Interviewer: What surface of the target does this binder cover?

Designer: It covers a helix, the glycine-rich loop after it and the neighbouring strands of an antibiotic biosynthesis monooxygenase from Nitrospinota, possibly just one domain of that protein. The structures and all shifts in binding are computed predictions, with no measurement to confirm them.

Interviewer: The target sequence is: MVTIGMNYKVIPRKEETFEKACNGVIEAMAGIGGHTESFLYKDVNDGQSYLIASEWSSEDAFNTFCQSDNFKKVTN

The starting antibody Fv is: VH: EVKLLESGGGLVKPGGSLKLSCTASGIPISNFEMSWVRQIPEKRLEWVASILLLDTTYYPDSVAGRFTISRDNVRNILYLQMSSLRSEDTALYYCARGFALRYWGQGTLVTVSS VL: DIVMTQAAFSNPVTLGTSASISCRSTKSLLNSFGTNMLYWYLQKPGQSPQLLIYQAKYLFSGVPNRFSSSGSGTDFTLRISRVEAEDVGVYYCAQLLTYPYTFGGGTKLEIK

This is the structural model for those sequences.
């Protein structure tokens, strides 16, 4: 089991829109094979900086998802 | 370490109301699906409520209209407001965090009896 | 509603041998991604349930690799190689494919 971290810097005043979009994607990801759980973290010292932590059964499972049509469906 | 602790259970008469609380430590509940699952003593488990990341709520028909799941993200507390209680609602009530019901509390006992 | 069915008791096993626990659903648990939304939990005596296996396939973190799951669609099996005394408890399957989420009745693991 591995945890993948992805950092984002959000344009000012787009924070709420970004949070809602990310949480929608995280909800949709619950059924993707090998995906365990994902979390959206906001930096306590910088309100425009975010981390998405994503737990997967293996690094290969995550990489396969990122190259799949399912990645396109979930992220669009 | 994630810890979930339920409270607010007790003895209540049919038709009564009770509000359960689940305090969480170690991680914010605001960014997770949260659920209530009940267990009739030494018997089956029954899912009774979920609240999703975008605050959409779901219930089975057995409790819909009588139970309300909610949360206070500032205090990091999950709630279950129960009303119009029936004897078949007697159970040990667990809160659980995450879609896969990954973390469970120890449960709080609700007894609905005359 | 999807009904999940388990036998109430496993066949008794000797410590150090293997055990199998079956679970059946009234509908396929495959989602549109091709993933089985079947989950296994263990409830040890006096404890709350703990997740063992997710998506009918993956071992949850910290769970010994002597636990495994097989099956797809409507028929699933949890297997425990080299059963240990700490494995005693009730094993539940659950479907998390569609609301209402539903659990099997639980299978109690018996040791000879």
């Amino acid at each position: 089991m591995v945890t993948i971290g992805m950092n984002y810097k959000v344009i000012p005043r787009k924070e709420e829109t970004f949070e809602k979009a990310c949480n929608g994607v995280i909800e949709a990801m619950a059924g993707i094979g090998g995906h365990t759980e994902s979390f959206l973290y906001k930096d306590v010292n910088d309100g425009q900086s975010y981390l998405i932590a994503s737990e997967w059964s293996s690094e290969d499972a995550f990489n396969t998802f990122c190259q799949s049509d399912n990645f396109k469906k979930v992220t669009n | 370490e994630v810890k979930l602790l339920e409270s607010g259970g007790g003895l209540v008469k049919p038709g009564g109301s009770l509000k359960l609380s689940c305090t969480a430590s170690g991680i914010p509940i605001s960014n997770f699906e949260m659920s209530w699952v009940r267990q009739i003593p030494e018997k089956r488990l029954e899912w009774v409520a979920s609240i999703l990341l975008l605050d959409t709520t779901y219930y089975p028909d057995s409790v819909a209209g009588r139970f309300t799941i909610s949360r206070d993200n500032v205090r990091n507390i999950l709630y279950l407001q129960m009303s119009s209680l029936r004897s078949e609602d007697t159970a040990l009530y667990y809160c659980a965090r995450g879609f896969a019901l990954r973390y469970w509390g120890q449960g709080t006992l609700v007894t609905v009896s005359s | 509603d999807i009904v999940m069915t388990q036998a109430a008791f496993s066949n008794p096993v000797t410590l150090g041998t293997s055990a199998s626990i079956s679970c059946r659903s009234t509908k396929s648990l495959l989602n549109s991604f091709g993933t089985n939304m079947l989950y296994w939990y263990l409830q040890k005596p006096g404890q709350s349930p703990q997740l063992l296996i997710y998506q009918a396939k993956y071992l949850f973190s910290g769970v010994p690799n002597r636990f495994s799951s097989s099956g797809s669609g409507t028929d699933f099996t949890l297997r425990i190689s080299r059963v240990e005394a700490e494995d005693v408890g009730v094993y539940y399957c659950a479907q998390l494919l569609t609301y209402p989420y539903t659990f099997g009745g639980g299978t109690k693991l018996e040791i000879k």

How do the two meet?

Designer: I number each chain sequentially, using H: for heavy, L: for light and no prefix for the target. CDR-H2 lies against the helix at N23, I26 and E27. In CDR-H3, H:R97 forms a salt bridge with E37, and H:R102 with E37 and E55. The light chain hydrogen-bonds to the loop backbone between G31 and G34. Each mutant is compared with the parent, the best design so far.

Interviewer: What happens with H:L54→N and H:R102→F?

Designer: That mutant is expected to be a much weaker binder. In the parent, H:L54 packs against N23 and E27, while H:R102 pairs with the acidic strand residues. Phenylalanine cannot form those salt bridges, a plausible cost, but the mutant has no reliable pose and either mutation could be responsible.

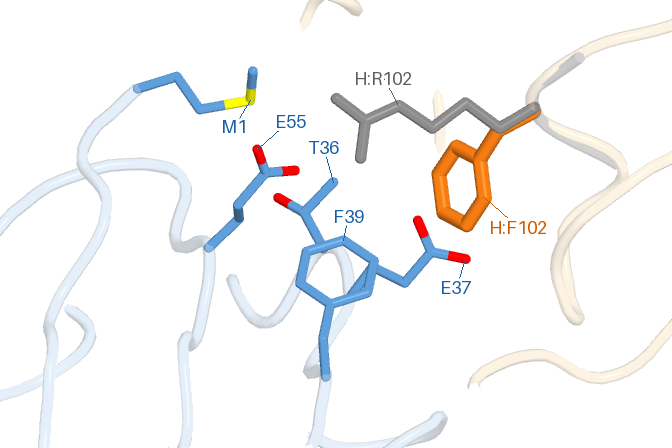
H:R102→F is laid onto the parent's pose near E37 and E55, with the old side chain gray, the new one orange and target residues blue. Only one of the repeated predictions is pictured each time, with dashes for its possible hydrogen bonds; the discussion ignores those that don't recur across predictions.

Interviewer: And H:A100→H, in CDR-H3?

Designer: It comes out ahead in the prediction and becomes the parent. Alanine makes no steady contact, whereas histidine packs against T36 and hydrogen-bonds to the backbone of H35 and T36. Neighbouring H:F99 gains I26 and E27, though L:Y54 stops packing on T36. A longer polar side chain seems to reach backbone groups that alanine cannot.

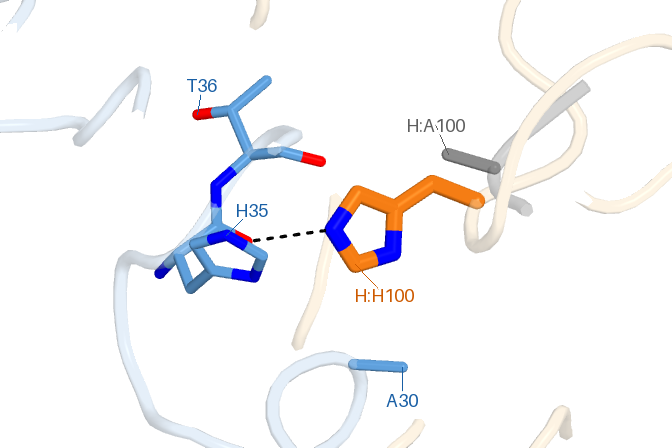
H:A100→H is shown with A30, H35 and T36.

Interviewer: How does H:L53→Q fare?

Designer: The prediction puts it behind. Glutamine keeps the contacts with N23 and E27, including the hydrogen bond from its own backbone, but loses I26. New packing by H:F99 and L:Y54 apparently does not make up for losing that hydrophobic pairing.

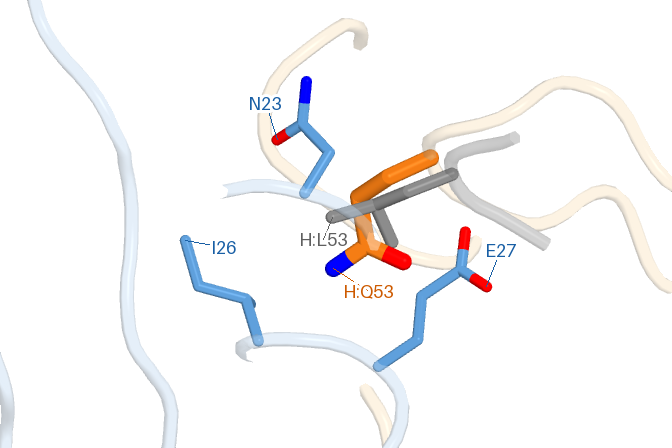
H:L53→Q is shown beside N23, I26 and E27.

Interviewer: What about H:L53→A with L:Y54→H?

Designer: Expect a far weaker binder. Alanine removes most of the side chain lying on the helix, and histidine replaces a framework tyrosine that packs on G34 and hydrogen-bonds to T36. Both could matter, but the mutant's placement is too uncertain to say which contacts survive.

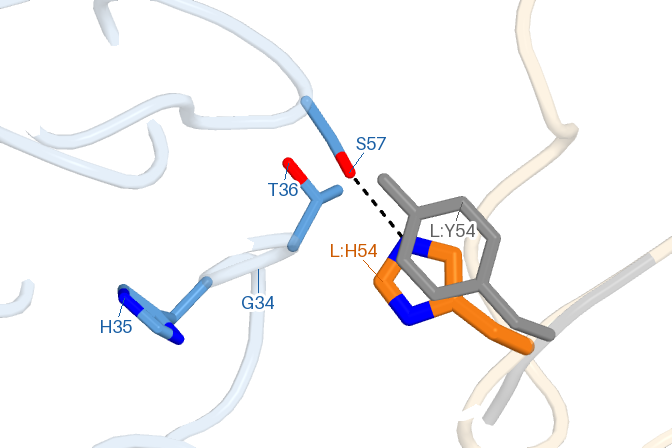
L:Y54→H is shown with G34, H35, T36 and S57.

Interviewer: Suppose H:L53→P is paired with L:Y58→F.

Designer: The pair comes out behind in the prediction. Proline still touches N23 and E27, but loses I26 and, lacking an amide hydrogen, the backbone bond to E27. In CDR-L2, phenylalanine covers G33, G34 and S57 as tyrosine does. Despite new contacts elsewhere with N23 and M1, I suspect the proline costs more, though it is not isolated here.

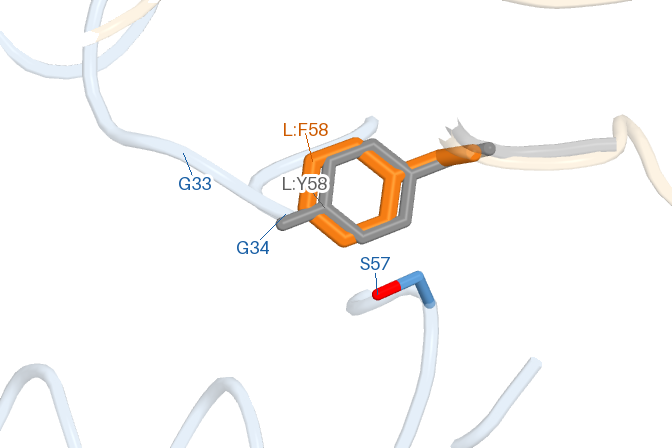
L:Y58→F is shown against G33, G34 and S57.

Interviewer: What do H:F99→Y and L:N31→F do?

Designer: They give what is expected to be a much weaker binder. The parent's H:F99 rests on I26, E27 and A30, and L:N31 hydrogen-bonds to the backbone of G31. An added hydroxyl might crowd the helix, or a large ring might crowd the loop. With no dependable pose, both remain guesses.

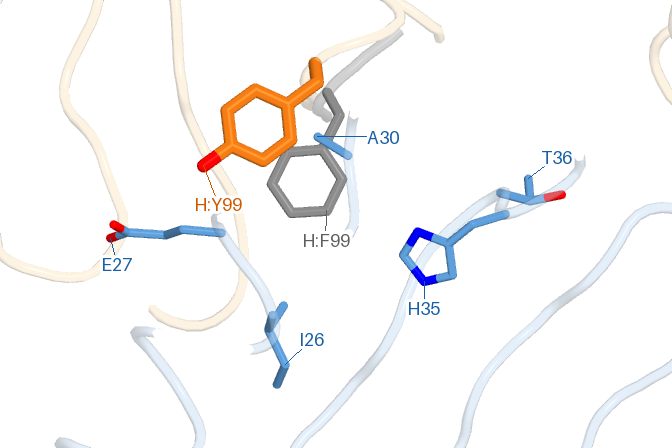
H:F99→Y is overlaid on the parent's pose near I26, E27 and A30.

Interviewer: And H:L52→K with H:F99→S?

Designer: This mutant is expected to be a stronger binder, and both mutations carry forward. Lysine packs against E27 as leucine does, and its positive charge may suit that glutamate, although no salt bridge appears. Serine gives up the ring's packing on the helix and only grazes A30 and T36, while L:Y54 packs on T36 again. The contacts do not clearly explain the gain or assign it to either mutation.

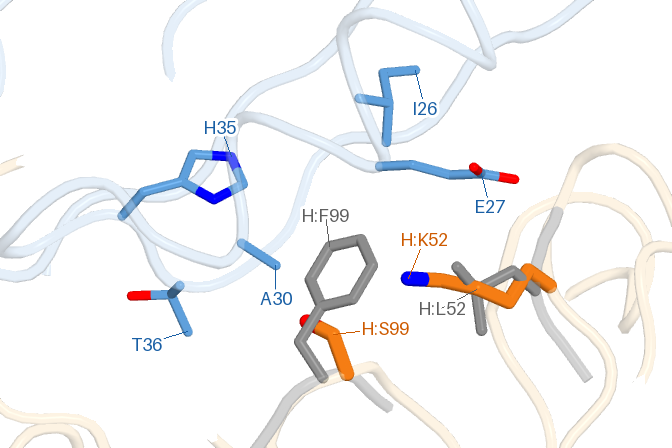
H:F99→S and H:L52→K are shown with I26, E27, A30, H35 and T36.

Interviewer: What does H:N31→F do in CDR-H1?

Designer: Predicted binding is about level, so the parent stays. Asparagine here only brushes S38, F39 and L40. Phenylalanine packs against F39 and Y41, and H:H100 picks up A30, yet the added contact brings no evident benefit.

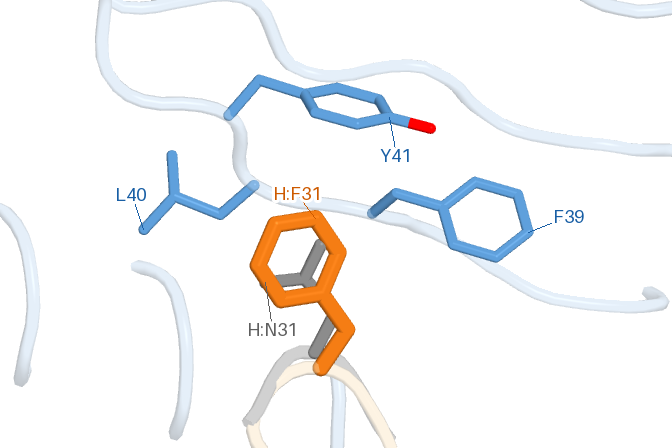
H:N31→F is shown near F39, L40 and Y41.

Interviewer: And next door, H:F32→I?

Designer: It neither gains nor loses ground in the prediction. Phenylalanine packs on E37 and F39, while isoleucine keeps only E37. H:R97 now lies against F39, which may compensate for the missing ring.

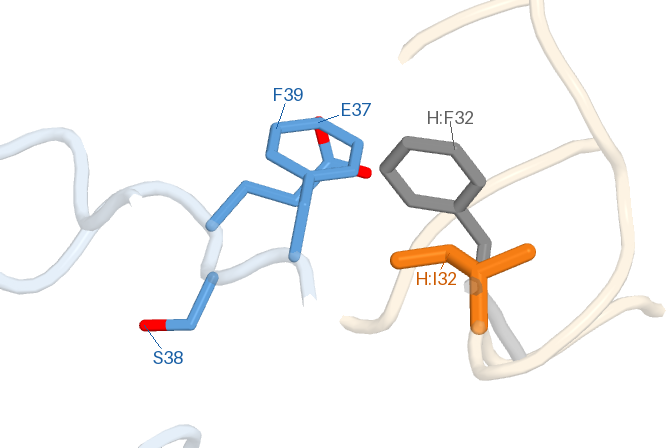
H:F32→I is shown beside E37, S38 and F39.

Interviewer: How about H:F32→V together with L:Y58→Q?

Designer: The pair is expected to bind about as well as the parent. Valine hardly reaches E37. Glutamine stays against G34, but gives up G33 and trades a hydrogen bond to the G34 backbone for one to S57. H:N31 gains a bond to N23, while H:L54 and L:Y54 lose some packing. Neither aromatic ring looks essential.

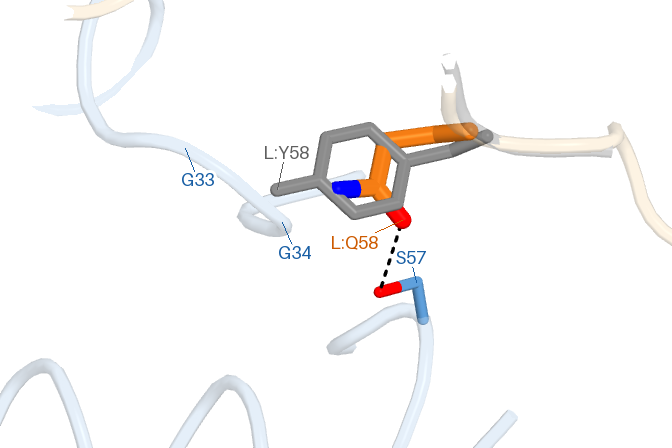
L:Y58→Q is shown with G33, G34 and S57.

Interviewer: What comes of H:N31→S and L:F33→Y?

Designer: The prediction is essentially unchanged. Serine, like asparagine, just skims the strand. In CDR-L1, tyrosine keeps the ring's packing on G31, I32 and N70, extends to K73 and V74, and hydrogen-bonds to N70 through its backbone. The wider footprint does not earn it the parent's place.

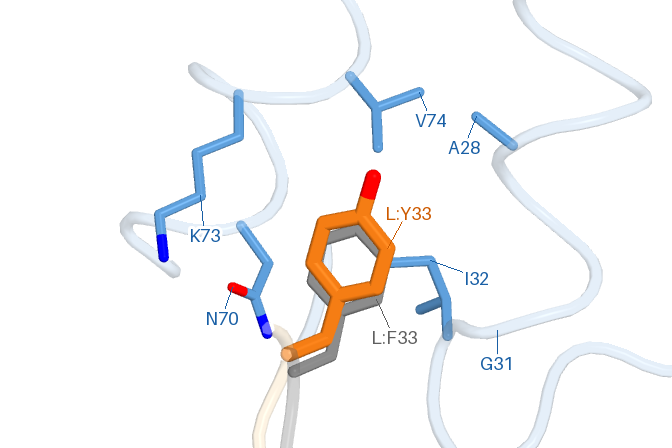
L:F33→Y is shown among G31, I32, N70, K73 and V74.

Interviewer: And H:L53→F with L:F33→L?

Designer: That combination is expected to be a weaker binder. H:F53 keeps its backbone bond to E27, but packs on K20, N23 and G24 and leaves I26. Its neighbour H:L54 loses its hold on N23 and E27, and L:L33 loses N70, with only scattered gains elsewhere. The ring may fit the helix poorly, though the light-chain mutation could contribute.

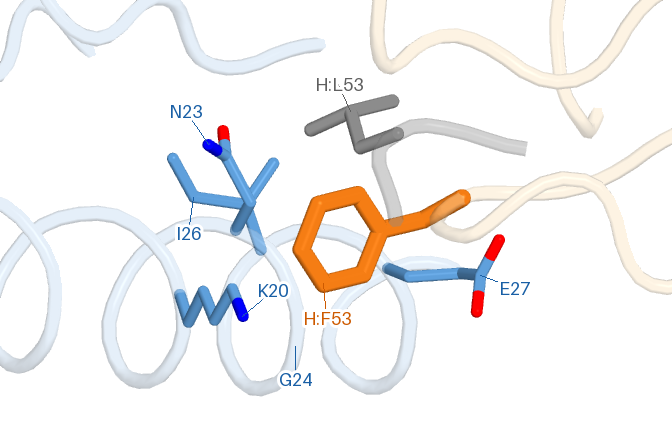
H:L53→F is shown along K20, N23, G24, I26 and E27.

Interviewer: What if L:F33→L comes with L:Y39→W?

Designer: In the prediction, it falls behind the parent. This time L:L33 keeps I32 and N70 but loses G31, and L:Y54 stops packing on G34. Neither tyrosine nor tryptophan at L:39 touches the target steadily, so any effect there is probably indirect. Leucine may cover the loop less well than a flat ring, but it never appears alone.

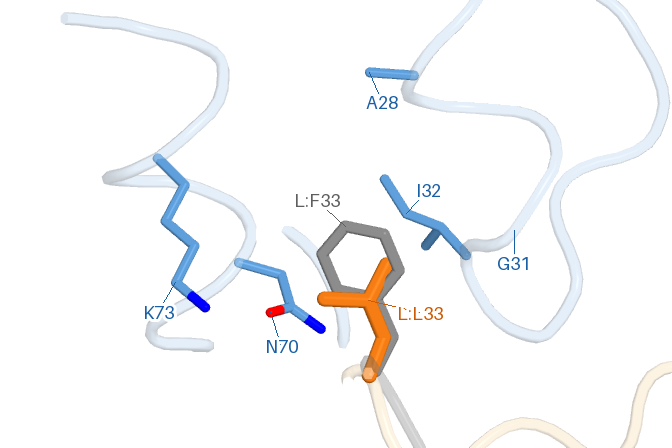
L:F33→L is shown near G31, I32 and N70.

Interviewer: How do L:S32→E and L:F60→L turn out?

Designer: Together they come out ahead in the prediction and form the new parent. Neither serine nor glutamate at L:32 makes steady contact. Leucine gives up phenylalanine's packing on M1 and only just reaches T36, while L:Y54 gains a hydrogen bond to the G34 backbone. The light chain may settle better on the loop, but the direct contacts explain little and neither mutation can take sole credit.

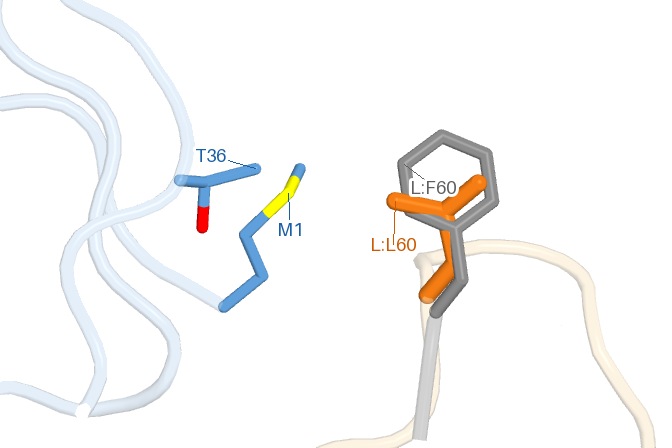
L:F60→L is shown with M1 and T36.

Interviewer: What about L:N31→H?

Designer: It is predicted to bind much like the parent, which stays. Histidine packs against G31 in place of asparagine's hydrogen bond, and L:T35 loses its bond to the G33 backbone. The packing may offset those losses, so that particular bond to G31 seems replaceable.

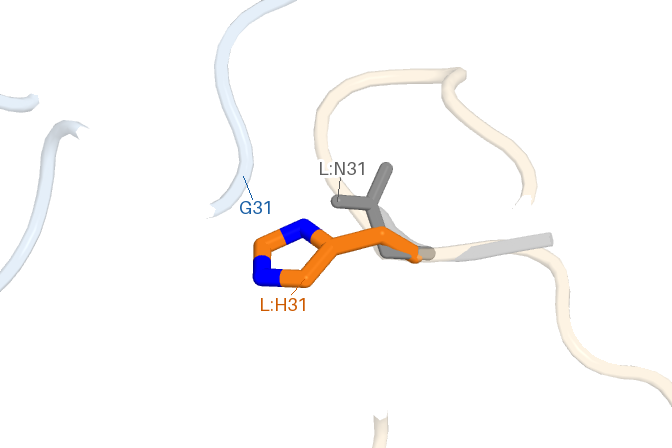
L:N31→H is shown next to G31.

Interviewer: And H:L53→S?

Designer: That mutation alone puts the design far behind in the prediction. Serine keeps the backbone bond to E27 and adds one from its hydroxyl, but all of leucine's packing on N23, I26 and E27 disappears. H:L54 also loses N23 and its own backbone bond to E27, and H:N31 shifts from F39 to N23. Leucine probably seats this whole loop on the helix, a job the added hydrogen bond cannot do.

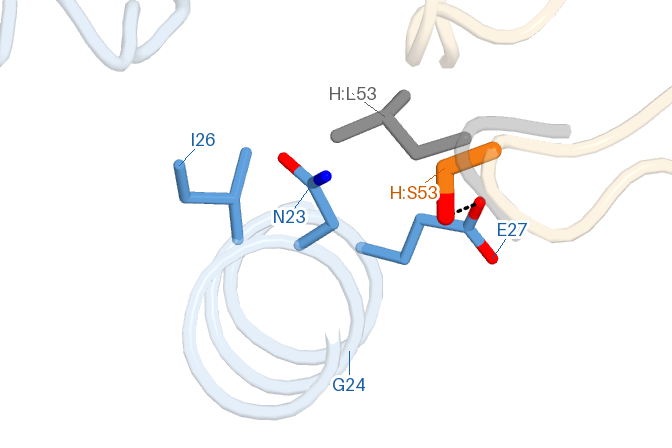
H:L53→S is shown beside N23, G24, I26 and E27.

Interviewer: What happens with H:K52→Y and H:L54→N?

Designer: A weaker binder is expected. Tyrosine still packs on E27 but lacks lysine's charge. H:L54 lies against K20, N23 and E27, with a backbone bond to E27, whereas asparagine retains only a faint touch on E27. Lost helix coverage is a likely cause, though the lost charge may count too.

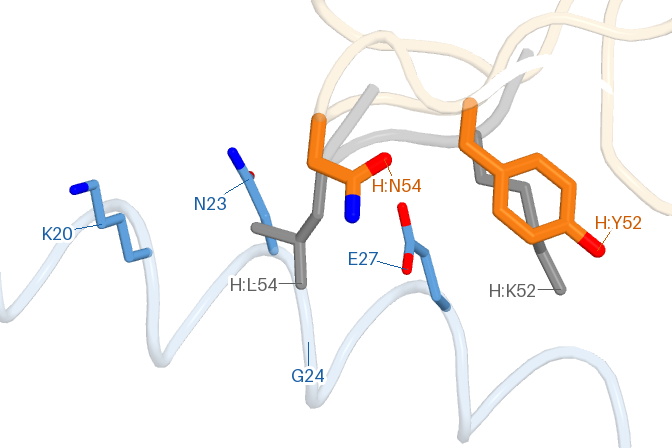
H:L54→N and H:K52→Y are shown with K20, N23, G24 and E27.

Interviewer: Which design is best overall?

Designer: It is the one carrying H:L52→K, H:F99→S, H:A100→H, L:S32→E and L:F60→L. It is expected to be a much stronger binder than the start, and its interface is modelled with confidence.

Its sequence is: VH: EVKLLESGGGLVKPGGSLKLSCTASGIPISNFEMSWVRQIPEKRLEWVASIKLLDTTYYPDSVAGRFTISRDNVRNILYLQMSSLRSEDTALYYCARGSHLRYWGQGTLVTVSS VL: DIVMTQAAFSNPVTLGTSASISCRSTKSLLNEFGTNMLYWYLQKPGQSPQLLIYQAKYLLSGVPNRFSSSGSGTDFTLRISRVEAEDVGVYYCAQLLTYPYTFGGGTKLEIK

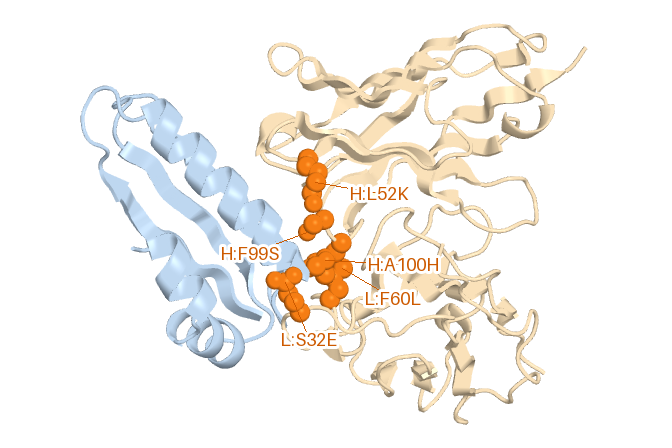
The whole final complex is shown with the target pale blue, the binder pale orange and the side chains that differ from the start as orange spheres.

Interviewer: So what does this target want from a binder?

Designer: On the helix, the predictions favor leucine at H:53, reaching I26, with leucine at H:54 beside it and their backbones bonding to E27. Where the loop joins the strand, they favor histidine at H:100, bonding to the H35 backbone. These leucine and histidine choices are not equally tested: single mutations support H:L53 and H:H100, while H:L54 changes only in pairs.

The best design also keeps H:R97 and H:R102 against the acidic strands, an aromatic ring at L:33 over G31 and I32, and hydrogen bonds to the loop from L:T35, L:Y54 and L:Q55. None of those is tested alone. H:K52 with H:S99, and L:E32 with L:L60, are favored as pairs, while H:31, H:32, L:31 and L:58 tolerate some variation.

The predictions argue against polar or small replacements at H:53, and more tentatively against proline or phenylalanine there, asparagine at H:54, leucine at L:33 and removing the charge at H:102. They give little reason to add aromatic bulk around F39 or K73 merely to make more contact.